# Designing a nanobody against ThiS

The target is the thiamine biosynthesis protein ThiS from Planctomycetaceae.

Target sequence: MPRVCFTPNLQKLIEIHEYSVQGETVAAALDEVFARQPELRSYILDDQKRLRRHINIFLDGELARGTEPLKTPVGMDTEIYVMQALSGG

Starting nanobody, numbered sequentially rather than by an antibody scheme: QVQLVESGGGLVQPGGRLRLSCAASGFTFKILQTQWYRQSPGTERELVAAIVSGSDRTDYGDSVKGRFTISRDNAKTTVYLEMNSLKPEDTATYYCSAIARTDIYWGRGTQVTVSS

The two are predicted to dock like this:
Amino acid sequence: MPRVCFTPNLQKLIEIHEYSVQGETVAAALDEVFARQPELRSYILDDQKRLRRHINIFLDGELARGTEPLKTPVGMDTEIYVMQALSGG
Amino acid sequence: QVQLVESGGGLVQPGGRLRLSCAASGFTFKILQTQWYRQSPGTERELVAAIVSGSDRTDYGDSVKGRFTISRDNAKTTVYLEMNSLKPEDTATYYCSAIARTDIYWGRGTQVTVSS
């Protein structure tokens, strides 16, 4: 199963930092996490359901590039890292 | 075992320059972000600069913007902090730090002293 893992700055918001999910895209994987931890949604997505600028998504340690990281496909053993970058400036 | 080793610290006069290096070794997972923090006695640790792996995305603390530049070599094993126009207020221990997987790692620090 793909896994969604949060890096240290986001870990401050939640007690459980790793989630096994069934989604086939980054977006679907994150929606499963948000169902369990609704408070994370506004930290990661804006009001238009786009990834906030200070959030980076890594798949197996590689940065998900491009304008639509949320549409990136994920495999069955993919580790999805959700990282808050430094200051939103 | 994983290590971050800083070098390049020292004593420099106001207006001077230093280049800090952070060498990473022993990581079996890819580093997601590397950053520099600094701390003076009696103060909280302060973010100086950060660079996101796999991109040109960088960020800086307000007090160092325009004077400091973070960069990395193409092999992604060494990260640098170029410090220009140094001021006495920049005097601190500078720590290299890295995020890999879900953990943060710290170096031992290197001292930078800016004094006449």
């Amino acid at each position: 199963m793909p896994r969604v893992c949060f890096t240290p700055n986001l870990q401050k918001l939640i007690e459980i930092h790793e989630y096994s999910v069934q989604g086939e895209t980054v977006a679907a994987a994150l929606d499963e996490v948000f169902a369990r931890q609704p408070e994370l949604r506004s930290y990661i997505l804006d009001d238009q359901k786009r990834l906030r600028r200070h959030i980076n998504i890594f798949l197996d340690g590689e940065l998900a590039r491009g304008t639509e990281p949320l549409k990136t496909p994920v495999g069955m053993d993919t580790e999805i890292y959700v990282m808050q970058a430094l200051s939103g400036g | 075992q994983v290590q971050l080793v800083e070098s390049g610290g020292g004593l420099v006069q106001p207006g001077g320059r230093l280049r800090l290096s952070c060498a990473a070794s022993g990581f079996t997972f890819k580093i997601l972000q590397t950053q520099w923090y600094r701390q003076s006695p009696g103060t909280e640790r302060e973010l100086v600069a950060a660079i996101v792996s796999g991109s040109d995305r960088t960020d800086y603390g307000d007090s160092v913007k325009g004077r400091f530049t973070i960069s990395r070599d193409n092999a992604k094993t060494t990260v640098y902090l170029e410090m220009n126009s140094l001021k006495p207020e920049d005097t601190a221990t500078y720590y290299c730090s890295a995020i890999a997987r879900t953990d943060i790692y710290w170096g031992r620090g290197t001292q930078v002293t800016v004094s006449s």

Every structure and binding outcome here comes from computation, not from experiment.

## CDR2 and its neighbouring loops

How is Gly54Arg expected to bind compared with the starting design, our current lead? Binding is likely to be greatly impaired. In the lead, the backbone of Gly54 in CDR2 hydrogen-bonds to target Arg65, but the candidate cannot be placed reliably on the target. A long, positive side chain beside another arginine may bring both crowding and repulsion.

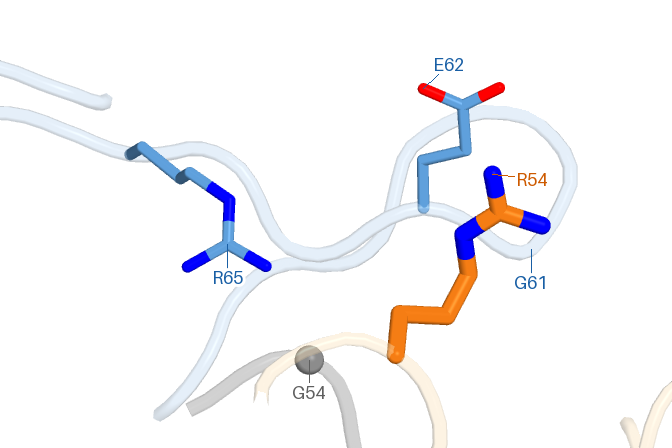
Gly54Arg, with the old side chain in gray, the new one in orange, and target Gly61, Glu62 and Arg65 in blue. Here and below, any dashes link polar atoms that lie close in one sampled model; the description keeps to bonds found in a majority of the models.

Is Asp59Met bad news for predicted binding? Yes, it suffers badly. Asp59 in CDR2 only grazes target Leu86, whereas methionine rests against both Ala85 and Leu86. Meanwhile, binder Thr102 in CDR3 loses its packing against target Tyr81, so the local gain may come at the expense of the fit elsewhere.

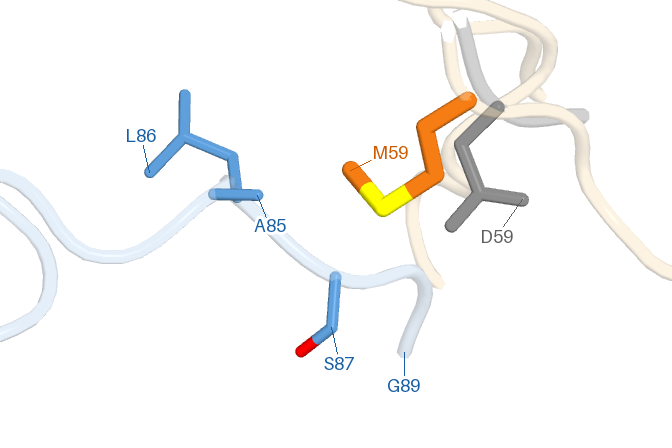
Asp59Met beside target Ala85, Leu86, Ser87 and Gly89.

Does Arg57Gly with Arg101Tyr improve on the current lead? No, predicted binding declines sharply. In the lead, Arg57 in CDR2 hydrogen-bonds to target Asn56, and Arg101 in CDR3 lies against target Tyr81. The candidate has no dependable bound structure, and with both contact residues changed, neither swap can be singled out.

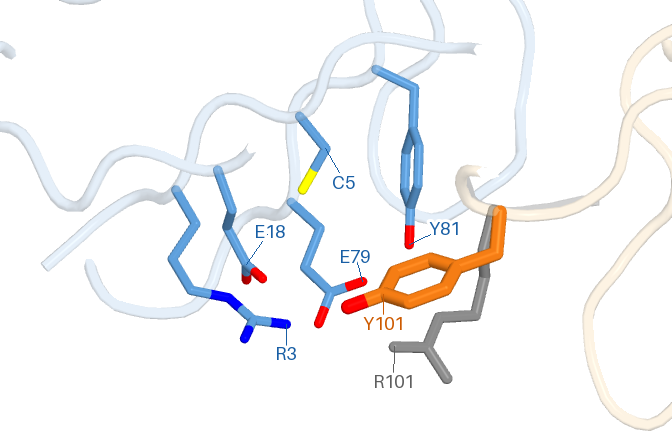
Arg101Tyr among target Arg3, Cys5, Glu18, Glu79 and Tyr81.

## CDR1 and the surface around target Phe58

Is modelled binding worse or better with Lys30His and Gln35Trp? Much worse. Binder Lys30 touches target Gly61 and forms a salt bridge with Glu62, while binder Gln35 just reaches target Leu86. No convincing arrangement emerges after the swaps. Histidine, being mostly uncharged, would probably give up the salt bridge, and tryptophan may be too bulky for its site.

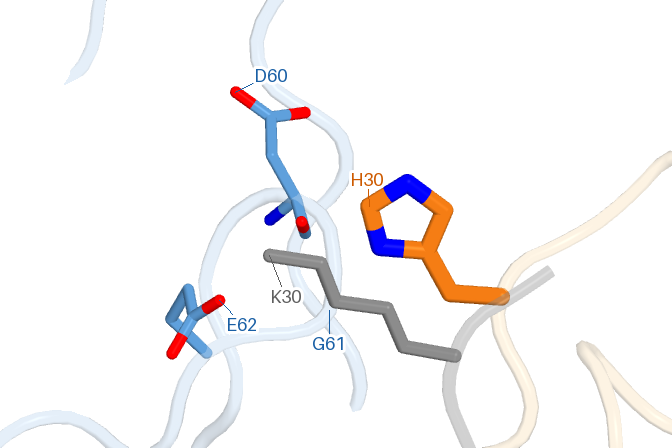
Lys30His near target Asp60, Gly61 and Glu62.

Would you expect Lys30Glu with Leu32Pro to enhance affinity, reduce it or leave it alone? The pair is predicted to reduce it greatly. Binder Leu32 normally nestles against target Phe58, Gly61 and Tyr81, but this candidate's contacts are too uncertain to read. Glutamate would face a like charge on target Glu62, and proline could distort CDR1.

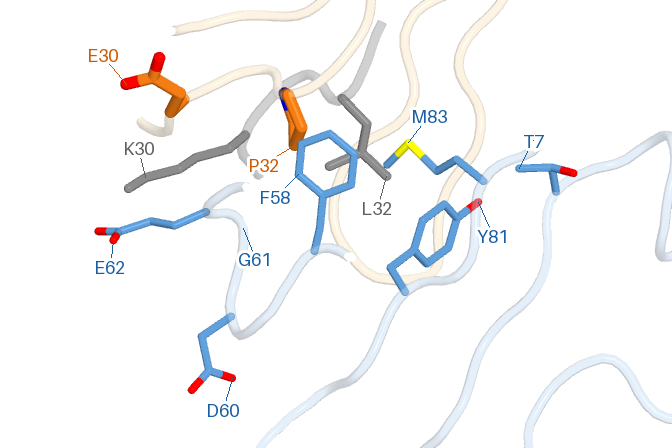
Leu32Pro and Lys30Glu with target Phe58, Gly61, Glu62 and Tyr81.

Is Leu32Tyr an improvement over the current lead? No, it is predicted to be a large step backward. This swap alone turns leucine's fit against target Phe58, Gly61 and Tyr81 into a complex with no trustworthy geometry. Tyrosine brings both a ring and a hydroxyl, and burying that polar tip on a largely hydrophobic patch may be costly.

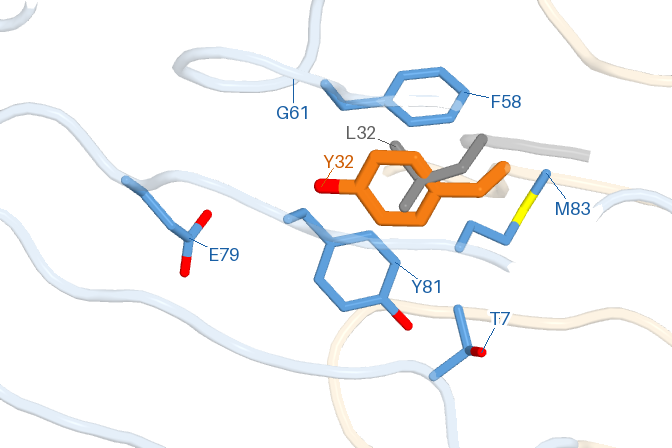
Leu32Tyr facing target Phe58, Glu79, Tyr81 and Met83.

What is the expected outcome of Leu32Val with Asp103Thr? Binding is likely to be severely impaired, and the nanobody finds no clear seat. Valine is shorter than leucine and may fail to reach target Phe58 and Tyr81. Asp103 in CDR3 only brushes target Pro8, though its replacement could also contribute.

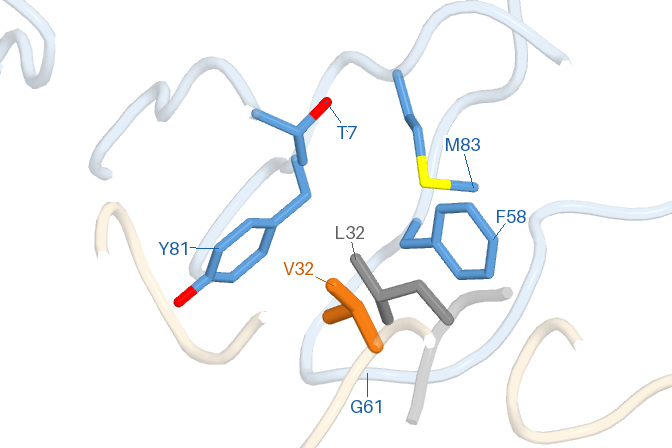
Leu32Val with target Thr7, Phe58, Gly61, Tyr81 and Met83.

Do Leu32Met and Arg101Met spell trouble? Yes, predicted binding suffers heavily. Binder Met32 keeps target Phe58 and Tyr81 but loses Gly61, and binder Met101 still meets Tyr81, now without a positive charge. Binder Arg57 also ends up near target Arg53. That repulsion or a looser CDR1 fit could explain the drop.

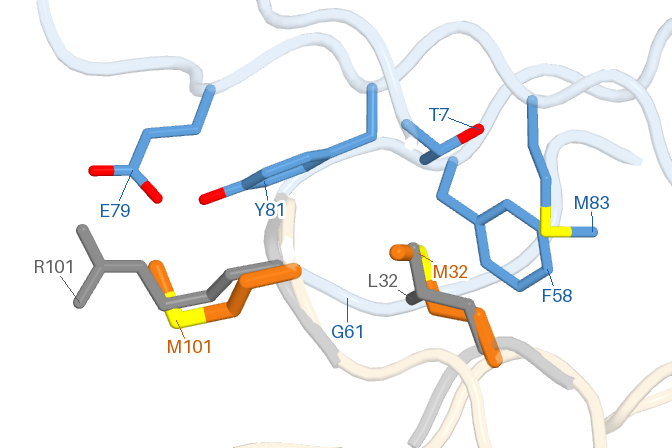
Leu32Met and Arg101Met near target Phe58, Gly61, Tyr81 and Met83.

## Around target Leu86 and Leu63

Compared with the current lead, does Ala50Val with Asp59Ile bind better in the prediction? No, it falls far behind. In the lead's CDR2, Ala50 sits against target Leu86 and Asp59 skims it. The candidate's position is unresolved, perhaps because branched side chains leave that leucine too little room.

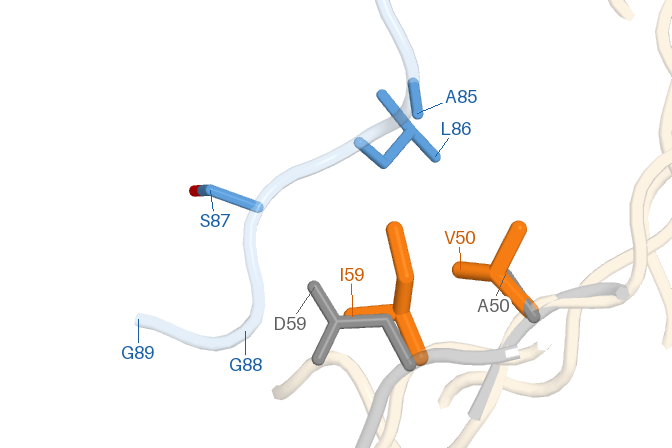
Asp59Ile and Ala50Val along target Ala85 through Gly89.

Does Ser53Gly make computed binding worse or better? Worse. Serine and glycine at this CDR2 position both make only glancing contact with target Phe58 and Leu63, so the local contacts explain little. Farther away, binder Thr102 stops packing against target Tyr81, possibly because a more flexible loop changes how the nanobody sits.

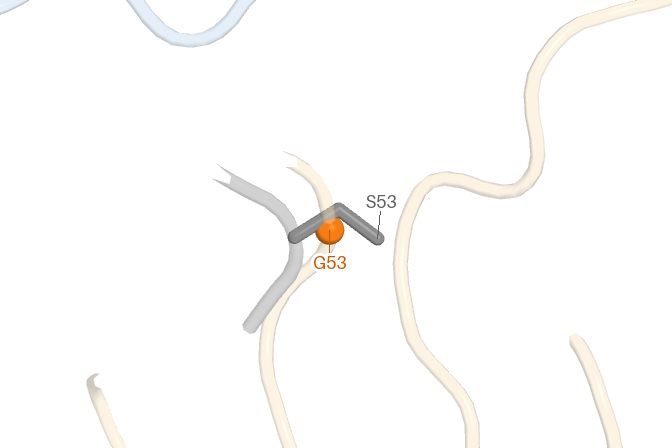
Ser53Gly, with no target residue close enough to draw.

Is Leu32Lys with Gly54Ala likely to be affinity-enhancing, reducing or neutral? Strongly affinity-reducing, by prediction. Lysine would put a charge where leucine meets target Phe58 and Tyr81, and alanine adds a methyl where the binder backbone bonds to target Arg65. Burying the charge is a plausible problem, but there is no reliable structure, and the swaps are not tested apart.

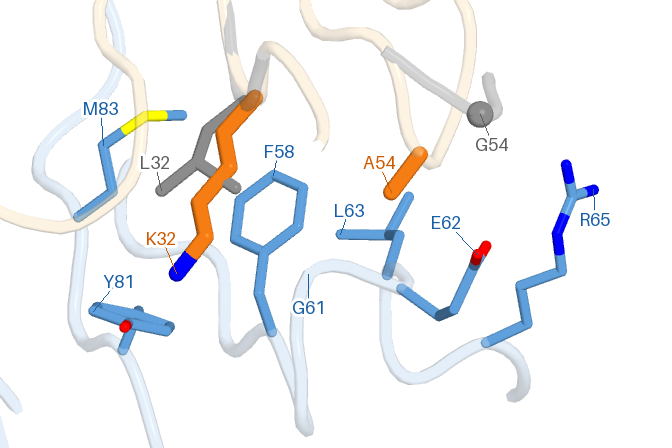
Leu32Lys and Gly54Ala laid onto the lead's pose, near target Phe58, Leu63, Arg65 and Tyr81.

## CDR3, the target's tail and the aromatic patch

Is the Ile104Lys candidate an advance on the current lead? Yes, it is a predicted improvement and becomes the lead. Ile104 in CDR3 leans on target Pro8, whereas lysine hydrogen-bonds to the backbone of Gly88 in the target's tail. Glycine leaves its backbone accessible to a long hydrogen-bond donor. That bond seems to outweigh the lost packing, including that of binder Ile99 against target Met83.

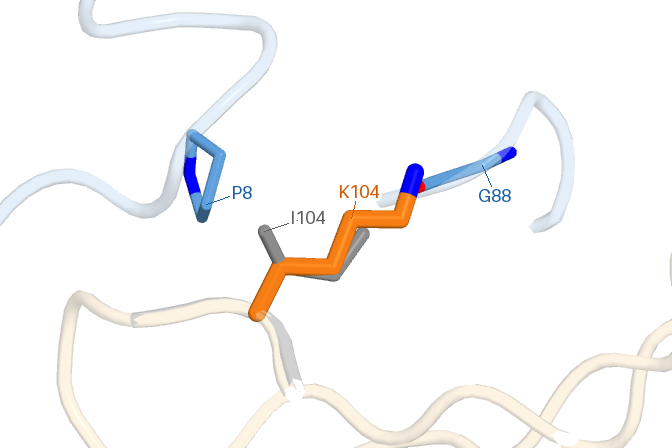
Ile104Lys with target Pro8 and Gly88.

How should Leu32Phe with Arg57Glu compare with this lead? Binding is likely improved, and both swaps are carried forward. Binder Phe32 keeps target Phe58, Gly61 and Tyr81 and adds Thr7 and Met83, suggesting that a ring without tyrosine's hydroxyl fills the patch well.

Binder Glu57 still touches target Leu86 but gives up arginine's hydrogen bonds to target Asn56 and the backbone of target Arg53. Its negative charge may be more comfortable near that arginine. Binder Ile99 regains target Met83, while binder Lys30 loses its packing against target Glu62. Neither swap can claim the gain alone.

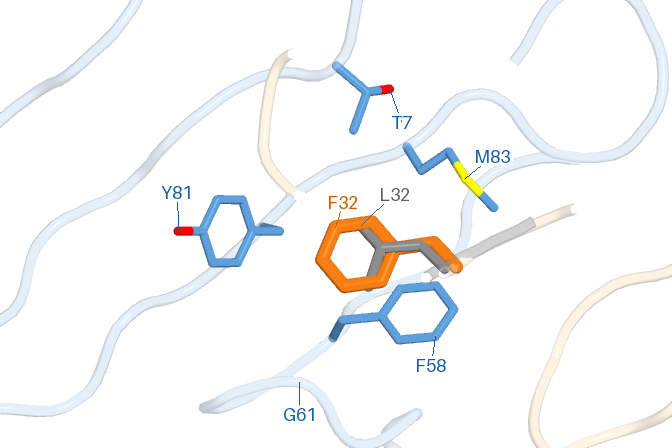
Leu32Phe among target Thr7, Phe58, Gly61, Tyr81 and Met83.

Is Asp103Asn bad news? No, predicted binding is about the same, and the lead keeps Asp103. Both side chains make only faint contact with target Pro8, so the charge here appears to matter little.

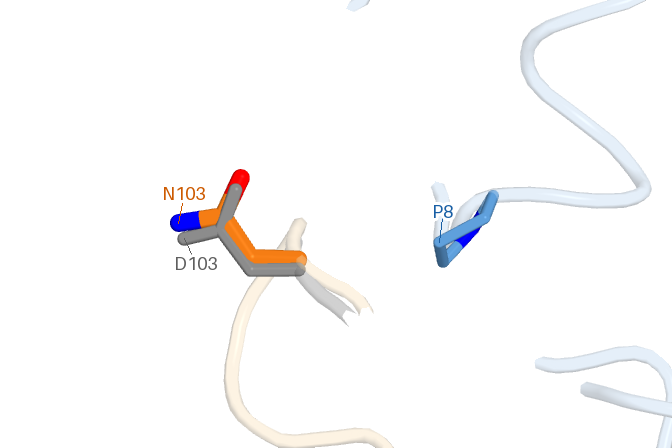
Asp103Asn beside target Pro8.

Does Arg101Ile give better modelled binding than the current lead? No, it declines steeply. Binder Arg101 lies against target Tyr81, and with isoleucine no well-defined complex is found. A long, positively charged side chain can pair favorably with an aromatic ring, which a short, branched one may be unable to imitate.

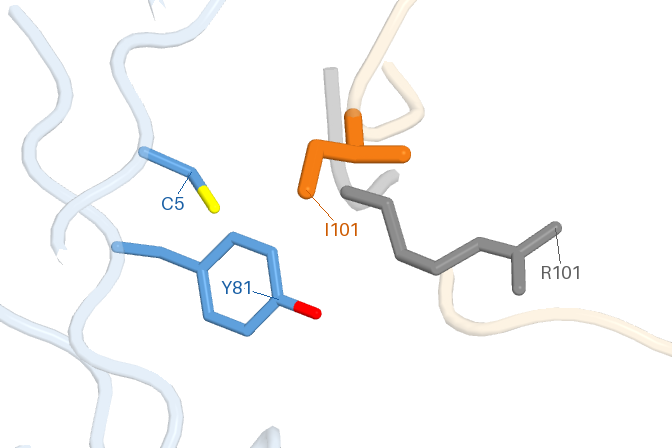
Arg101Ile near target Cys5 and Tyr81.

Is predicted binding worse or better with Phe32Ile? Far worse. Isoleucine holds target Phe58 and Met83 but loses Thr7, Gly61 and Tyr81. In CDR3, Ile99 comes off target Met83 and Thr102 off target Tyr81. Binder Arg101 gains salt bridges to target Glu18 and Glu79, while also nearing the like charge of target Arg3. The new bridges apparently cannot replace the ring's broad packing.

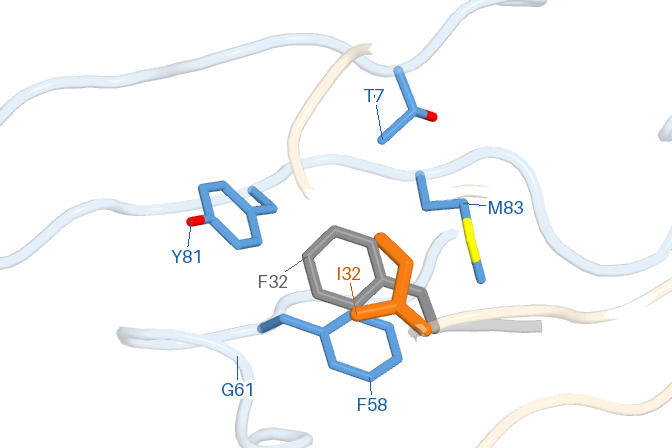
Phe32Ile facing target Thr7, Phe58, Gly61, Tyr81 and Met83.

## CDR2 along the target's loops

Would you class Asp59Val with Arg101Asn as raising, lowering or preserving predicted affinity? It lowers it. Binder position 59, which now rests on target Leu86, keeps that contact, and binder position 101 keeps target Tyr81. The contacts therefore do not explain the loss, although each swap removes a charge.

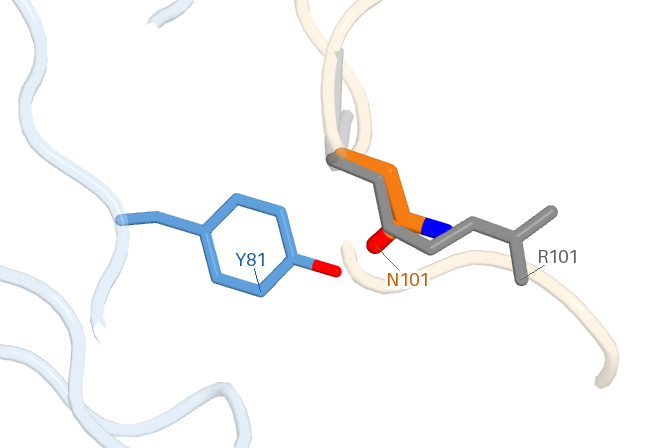
Arg101Asn beside target Tyr81.

Is Thr58Ile with Asp59Trp an improvement on the current lead? No, it is a step backward in predicted binding. Binder position 58 loses its light touch on target Leu86, and tryptophan at 59 meets target Ser87 and Gly88 instead of Leu86. Binder Glu57 gains a hydrogen bond to target Asn56. However, binder Ala50, Ile99 and Lys104 lose their holds on target Leu86, Gly89 and Gly88, respectively, suggesting that the bulkier pair displaces the tail.

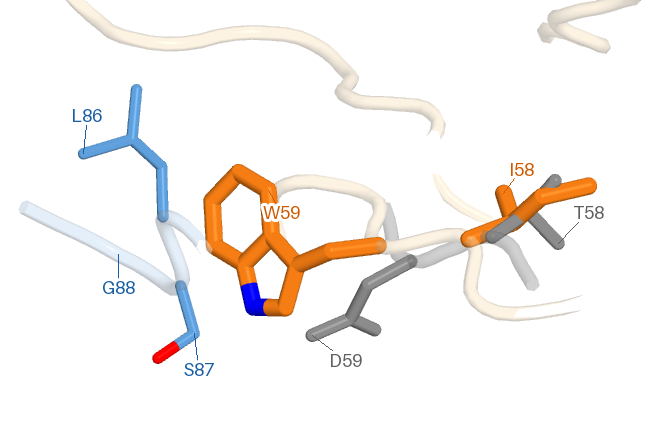
Asp59Trp and Thr58Ile with target Leu86, Ser87 and Gly88.

What would you expect from Ser53Leu with Gly54Ala? Binding is likely improved, and this candidate takes the lead. Before the swaps, binder Gly54 has come to only skim target Leu63 and Arg65. Alanine settles against Leu63 and restores the backbone hydrogen bond to Arg65, so a methyl may fit where arginine does not. Binder Leu53 loses serine's slight contact with target Phe58 and Leu63, and binder Lys30 leaves target Gly61. Leucine could still help shape the loop, so the credit belongs to the pair.

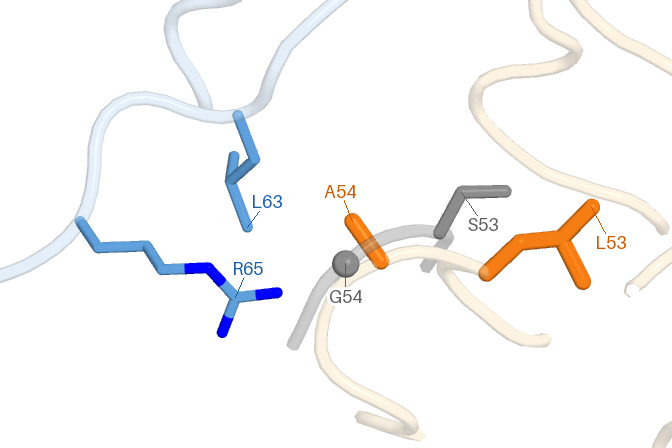
Gly54Ala and Ser53Leu near target Leu63 and Arg65.

## The whole interface

The best design carries Leu32Phe, Ser53Leu, Gly54Ala, Arg57Glu and Ile104Lys. It is predicted to bind far better than the start, with a confidently modelled interface.

Final sequence: QVQLVESGGGLVQPGGRLRLSCAASGFTFKIFQTQWYRQSPGTERELVAAIVLASDETDYGDSVKGRFTISRDNAKTTVYLEMNSLKPEDTATYYCSAIARTDKYWGRGTQVTVSS

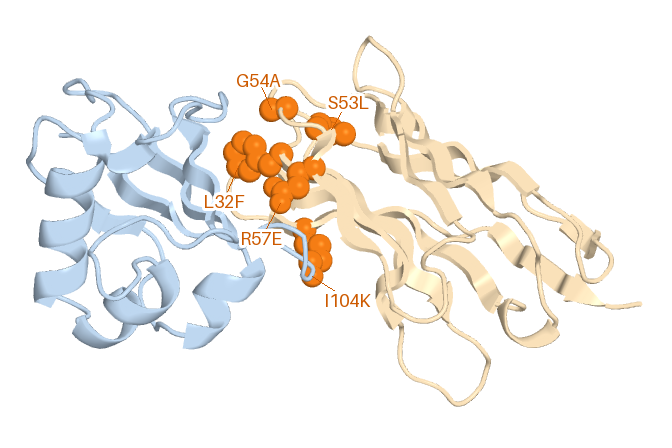
The final complex, with the target in pale blue, the binder in pale orange and the side chains that differ from the start as orange spheres.

The predictions favor a binder that covers the patch around target Phe58, Tyr81 and Met83. Phenylalanine at binder position 32 does this broadly, supported by Gln33, Ile99, Arg101 and Thr102. Tyrosine or isoleucine at 32 is very costly on its own, and every candidate that replaces Arg101 falls behind. At the edges, binder Lys30 keeps its salt bridge to target Glu62, and the Thr102 backbone bonds to target Gln11.

Along the target's tail, the predictions favor hydrogen bonds to the backbone, from binder Lys104 to Gly88 and from binder Gln33 to Leu86. Binder Ala50, Val52, Glu57 and Asp59 surround that leucine. Near target Leu63 and Arg65, they favor a small residue at binder position 54, with alanine doing well alongside Leu53.

The changes to avoid, by these predictions, are polar or smaller replacements for binder Phe32, arginine at 54, glycine at 53, the loss of Arg101, and hydrophobic replacements for Asp59, which appear only in losing candidates even when they add contacts.